A lone arginine stands out among the acidic and nonpolar residues of this site on the CRISPR type III-B/RAMP module-associated protein Cmr5, from the Nitrospinae/Tectomicrobia group. The binder is a helical miniprotein of 89 residues. Nothing here is measured: every structure and every effect on binding is a computed prediction.

Target sequence: MKAEPVLAKLNELRKDAEGEGGVEEEALYHAFCFVSYEAGPFGEFVEKGKAPAGKKGVPPGARARAYLDALEGLREEVAGDEGGMEFIALDRAAGFIARTLGDFQAYLNEAGEGR

Starting binder: GLKDVKEAMKPFIPLAVAEREKSLGKGLSAEEFAEKAQKIIEVEKAKFLEKLKANPNITEAEVKKLVKIFEGRAQRQAKFELLNFIEAQ

In silico complex, binder last:
Amino acid sequence: MKAEPVLAKLNELRKDAEGEGGVEEEALYHAFCFVSYEAGPFGEFVEKGKAPAGKKGVPPGARARAYLDALEGLREEVAGDEGGMEFIALDRAAGFIARTLGDFQAYLNEAGEGR
Amino acid sequence: GLKDVKEAMKPFIPLAVAEREKSLGKGLSAEEFAEKAQKIIEVEKAKFLEKLKANPNITEAEVKKLVKIFEGRAQRQAKFELLNFIEAQ
Repeated sequence: MKAEPVLAKLNELRKDAEGEGGVEEEALYHAFCFVSYEAGPFGEFVEKGKAPAGKKGVPPGARARAYLDALEGLREEVAGDEGGMEFIALDRAAGFIARTLGDFQAYLNEAGEGR
Repeated sequence: GLKDVKEAMKPFIPLAVAEREKSLGKGLSAEEFAEKAQKIIEVEKAKFLEKLKANPNITEAEVKKLVKIFEGRAQRQAKFELLNFIEAQ
């Protein structure tokens, strides 16, 4: 599967969630920014199934886990359509973040968006 | 209404208490934790009721699906806000 449609769908979900003010909106925002910042490794994960190489990140904190939990919850809301791009985008973003959770936490710390 | 939401969220109160204990157990008493969680749930209930008003011809199956979605979102939101409050101490 090509990564471009996955990224585009994730961005569409982020835009659709703007203004909701909940953890789901924040999770979509940060997930999209993180996977875009990591577009090379994310692309290899989506297109080739290559597990991302972990960096020496910070220990994952509660905020990184909360956003991952929100992405997984959003995926479950659409689990009845596992062939749909909405499910695929959430599943691939959650899967990538779960395997790079320390790097995601480091991103959140650097971005200052973890408010 | 509110009674239905409170029944659906009953398992959440023990989870919120356990999360407080995992997050150091300081800054909030068990009563304060439960009180904040209840306020967050009331906000999510208002969102849920607004969705119901927007769909006056909604089916029973659709209502059940929305209740499940509400329960998950309310639990995650309460956990997230309480976490943010504890970390801000």

The arginine, target R63, lies on a helical stretch that also presents A62, Y67, D69, A70, G73 and E77. Beside it, the target loop E20–G22 leads into a helix bearing V23, E24 and E26. The binder lays its third helix across this surface. Each mutant is made from, and compared with, the best design so far, called the reference.

N84G removes the binder side chain that hydrogen-bonds to target R63. The mutant is predicted to bind about as well as the reference and is not retained. G84 makes no steady contact, which suggests that the hydrogen bond adds little, perhaps because water can serve as an alternative partner.

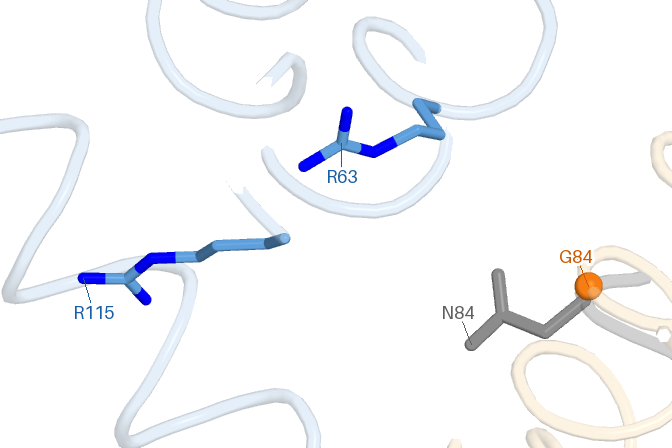
N84G near target R63 and R115, with the old side chain in gray, the new one in orange and target residues in blue. These views use one predicted model apiece and draw its polar contacts as dashes; the discussion ignores those that don't recur across predictions.

R76Q and F80Q are made together. Binder R76 forms salt bridges with target E24 and E77 and rests against D69, A70 and G73, while binder F80 packs against target V23, E26 and Y67. The pair is worth a look because it severely impairs predicted binding, and it is discarded. The model no longer places the binder reliably. A positive charge and an aromatic ring are lost at once, so neither change can be blamed individually.

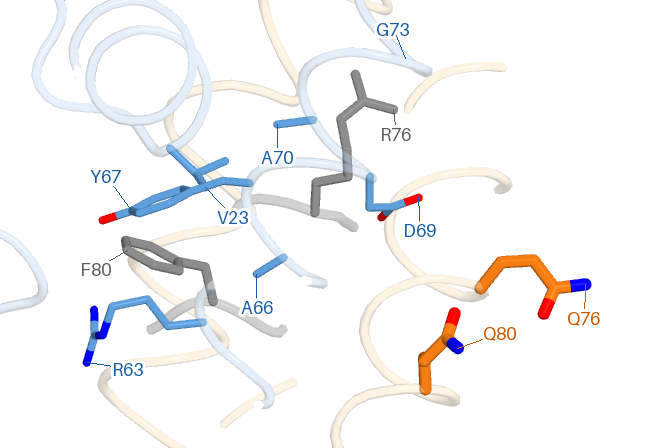
R76Q and F80Q laid onto the reference pose, with target V23, Y67, D69, A70 and G73.

R73Q with Q77R moves a positive charge one turn along the helix. Binder R73 lies against target E24 and pairs with target E77; binder Q77 touches target G22 and hydrogen-bonds to the backbone of V23. Predicted binding under these changes is greatly impaired, and the reference stands. No dependable pose emerges. The lost salt bridge, a long arginine crowding the target backbone, or both could be responsible.

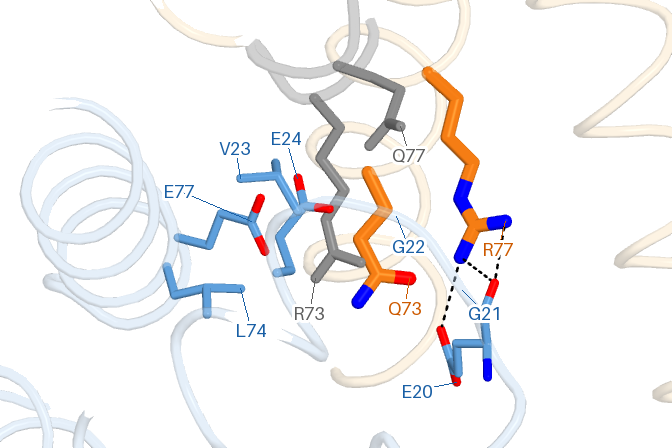
R73Q and Q77R, with target G22, V23, E24 and E77.

K65E and R73E reverse the charge of binder K65, which only grazes target E77, and of binder R73, which forms a salt bridge with it. For predicted binding, the combination is strongly detrimental and is dropped. The binder's position becomes uncertain. Repulsion between the new carboxylates and the acidic target surface is a likely cause, although the two changes are not separated.

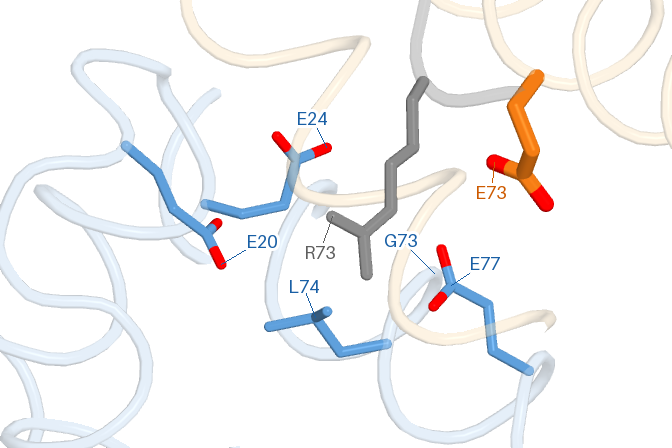
R73E laid onto the reference pose, with target E20, E24 and E77.

R73P changes only the binder arginine that contacts target E24 and E77. The prediction is of much weaker binding than in the reference, which is kept. Again there is no well-defined complex. Proline removes the charge but also disrupts helical hydrogen bonding, so the result may reflect damage to the helix as well as the missing salt bridge.

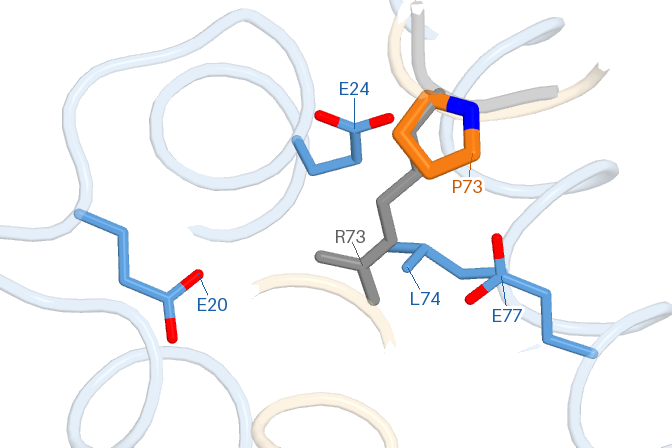
R73P, with target E20, E24, L74 and E77.

I69M replaces a branched binder side chain that packs against target E77. The mutant has essentially preserved predicted binding and is not adopted. M69 touches the same glutamate, suggesting that either nonpolar side chain can cover its aliphatic portion.

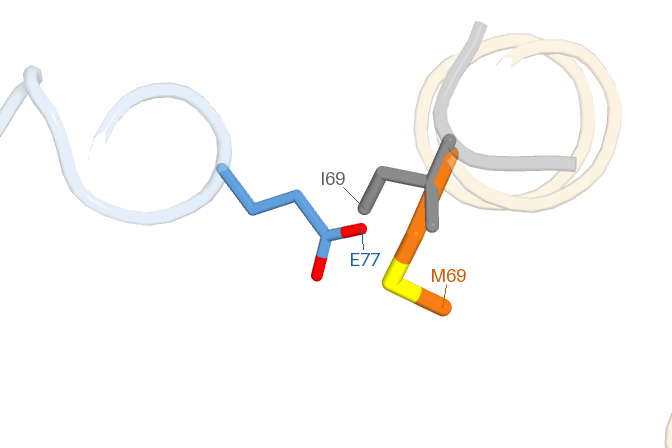
I69M beside target E77.

R76Y puts an aromatic ring in place of the binder arginine that pairs with target E24 and E77 and lies over D69, A70 and G73. The change merits attention because it greatly improves predicted binding, and this mutant becomes the reference. Y76 gives up the salt bridges and packs against target D69 and G73, where the glycine leaves room for a flat ring. Contacts also appear on the binder's first helix: K6 pairs with target E20, and I13 meets target G21 and G22. The gain may therefore come partly from a small adjustment in how the whole binder sits.

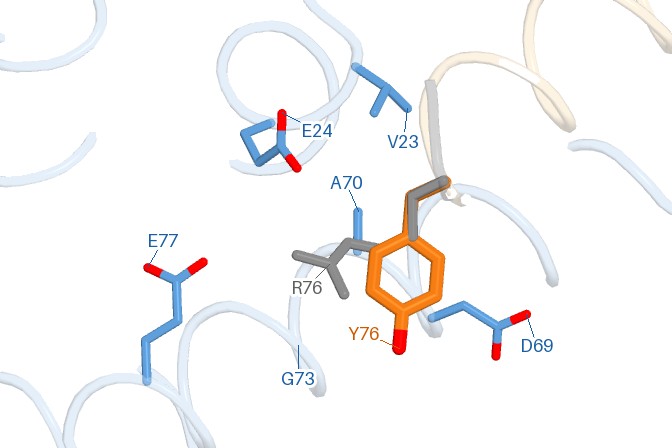
R76Y, with target E24, D69, A70, G73 and E77.

F80N substitutes a small amide for the binder ring that contacts target V23, E26 and Y67. Modelled binding under F80N is severely impaired, and the change is rejected. The binder has no reliable placement. This single change points to F80 as a hydrophobic anchor, since asparagine is probably too short and too polar to cover the valine and tyrosine.

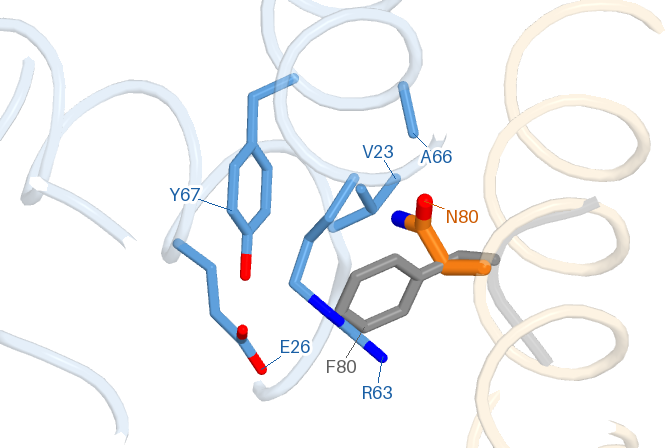
F80N laid onto the reference pose, with target V23, E26, R63, A66 and Y67.

L83H changes the binder leucine that rests on target A62. For computed binding, it is highly detrimental, and leucine stays. H83 still touches A62, but binder N84 and E87 both lose their polar contacts with target R63. The rigid, more polar imidazole probably fits this spot poorly and unsettles the end of the helix.

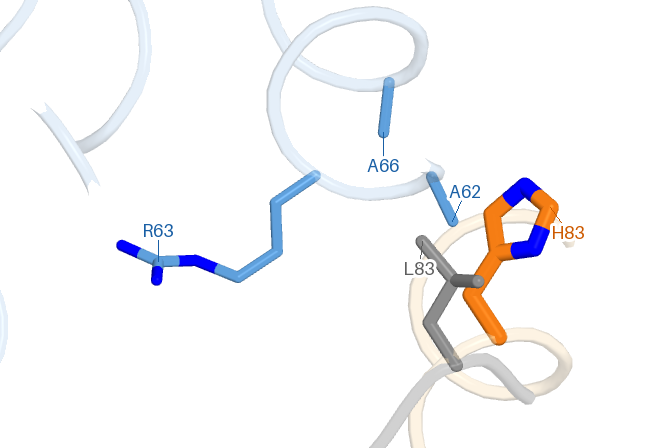
L83H, with target A62, R63 and A66.

Q77L removes the binder amide that now packs against target G22 and V23 and hydrogen-bonds to the V23 backbone. Relative to the reference, predicted binding is much weakened, and the mutant is set aside. The model finds no convincing arrangement for the complex. Leucine offers similar bulk but no hydrogen bond, and would likely leave a polar backbone group covered without a partner.

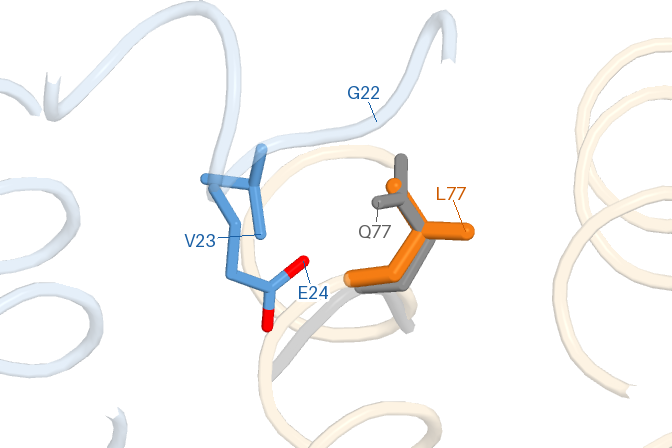
Q77L laid onto the reference pose, with target G22, V23 and E24.

Q77N shortens the same binder side chain, which faces target G22 and V23, by one methylene. The mutant shows enhanced predicted binding and becomes the reference. N77 keeps the backbone hydrogen bond and the packing against V23, releases G22, and adds a hydrogen bond to target E24. Binder F80 also gains contact with target R63. The shorter amide seems better placed to satisfy both the backbone and the neighboring carboxylate.

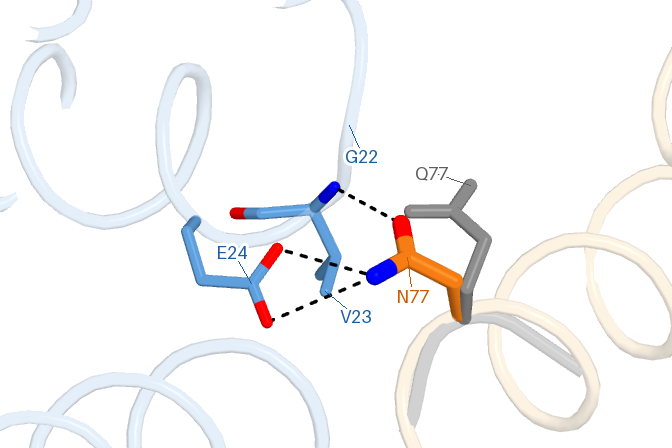
Q77N, with target G22, V23 and E24.

K26E is combined with Y76R. Binder K26, on the first helix, has no steady target contact, and binder Y76 at this stage packs only against target D69. The pair deserves a look because it improves predicted binding, and both changes are carried forward. Binder E26 stays out of contact, while the restored R76 forms salt bridges with target E24 and E77 and packs against D69 and G73. Since tyrosine was favored earlier, the preference at position 76 may depend on whether its neighbor is Q77 or N77. An indirect effect of K26E is also possible, so arginine alone cannot be credited.

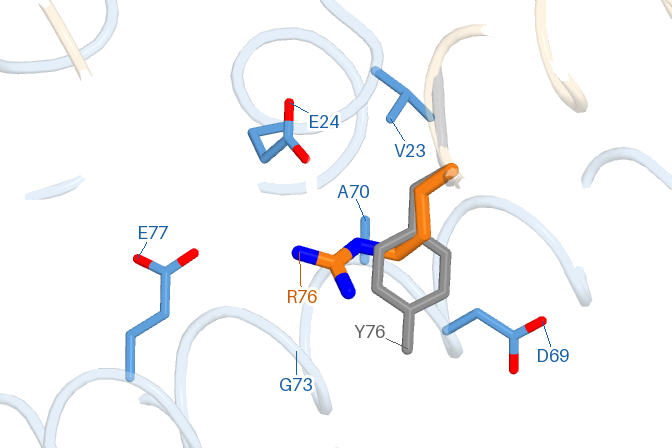
Y76R, with target E24, D69, G73 and E77.

E87W replaces the binder glutamate that forms a salt bridge with target R63. Predicted binding under E87W is about the same, and the reference is unchanged. W87 packs against target R115 instead. Either this contact compensates for the lost pairing, or neither matters much.

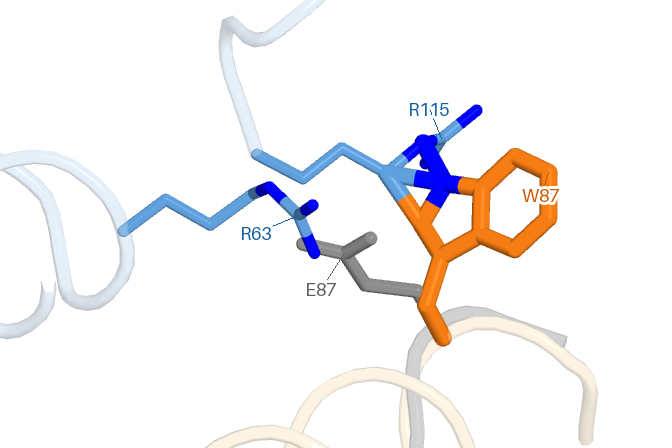
E87W, with target R63 and R115.

N77E introduces a charge where the binder asparagine packs against target V23 and hydrogen-bonds to its backbone and to target E24. For modelled binding, the change is strongly detrimental and is not kept. The new glutamate retains the backbone hydrogen bond but sits close to the like charge of target E24, and binder F80 loses contact with target R63. Repulsion is the likely explanation, and the backbone bond alone appears insufficient.

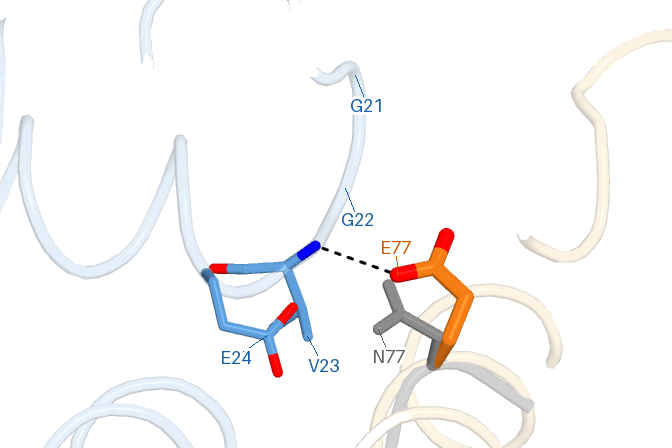
N77E, with target G21, G22, V23 and E24.

K3E reverses a charge on the binder's first helix, at a residue with no steady target contact. Predicted binding is effectively unchanged relative to the reference, so lysine remains. Binder E3 makes no contact either, consistent with a position outside the interface.

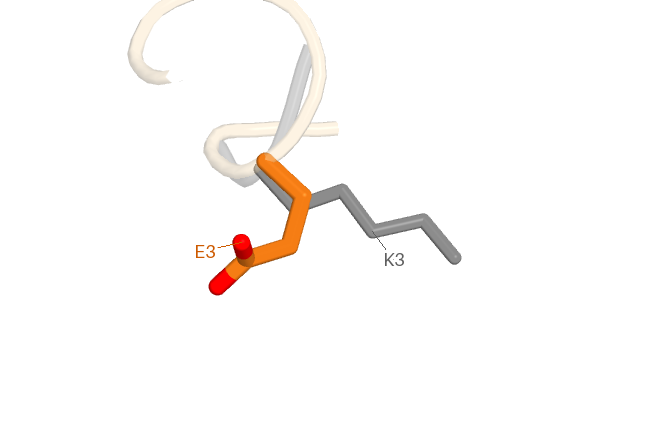
K3E, with no target residue close enough to be drawn.

E87S trims the binder side chain that pairs with target R63 to a small hydroxyl group. The mutant preserves predicted binding and does not displace the reference. S87 has no steady contact with the target. Together with E87W, this suggests that the salt bridge near the binder's C-terminus is dispensable.

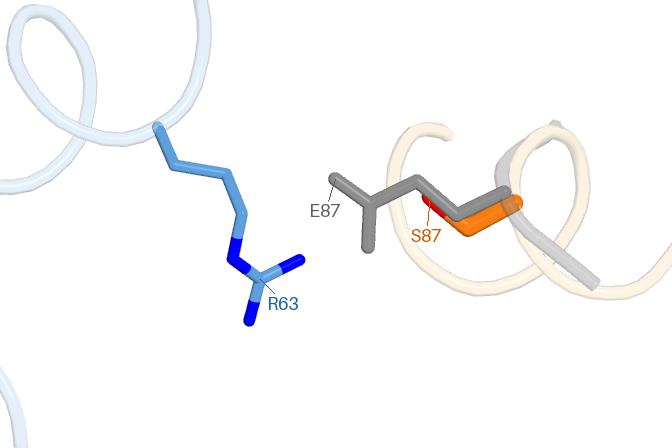
E87S beside target R63.

The best design is the reference obtained with K26E and Y76R. Because position 76 returns to arginine, it differs from the starting binder only by K26E and Q77N. It is predicted to bind far better than the starting binder, and its interface is modelled with confidence.

Final binder: GLKDVKEAMKPFIPLAVAEREKSLGEGLSAEEFAEKAQKIIEVEKAKFLEKLKANPNITEAEVKKLVKIFEGRAQRNAKFELLNFIEAQ

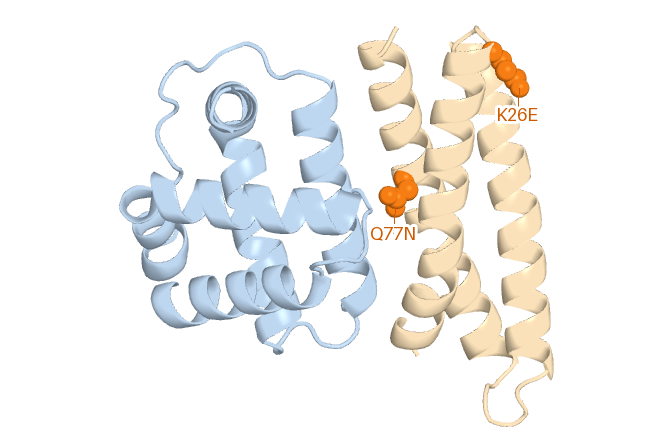
The final complex, with the target in pale blue, the binder in pale orange and the side chains that differ from the start as orange spheres.

For this target, the predictions favor an interface carried by binder positions 73, 76, 77, 80 and 83, with I13 adding contact at target G21 and G22. Position 80 calls for a large hydrophobic side chain, here phenylalanine, against target V23 and Y67, and position 83 favors leucine over histidine against target A62. Position 77 prefers a neutral amide, best of all asparagine, that hydrogen-bonds to the target V23 backbone and to E24. Arginine suits position 73 beside target E24 and E77, although no mutant isolates its charge. Position 76 accepts either an arginine that reaches those glutamates or a tyrosine lying on target D69, with the better choice apparently depending on the rest of the binder.

Binder position 69 takes isoleucine or methionine, position 3 tolerates a charge reversal, and the polar contacts of positions 84 and 87 with target R63 are individually expendable. The predictions disfavor acidic side chains facing target E24 and E77, proline within the binding helix, leucine against the V23 backbone, and polar replacements at positions 80 and 83.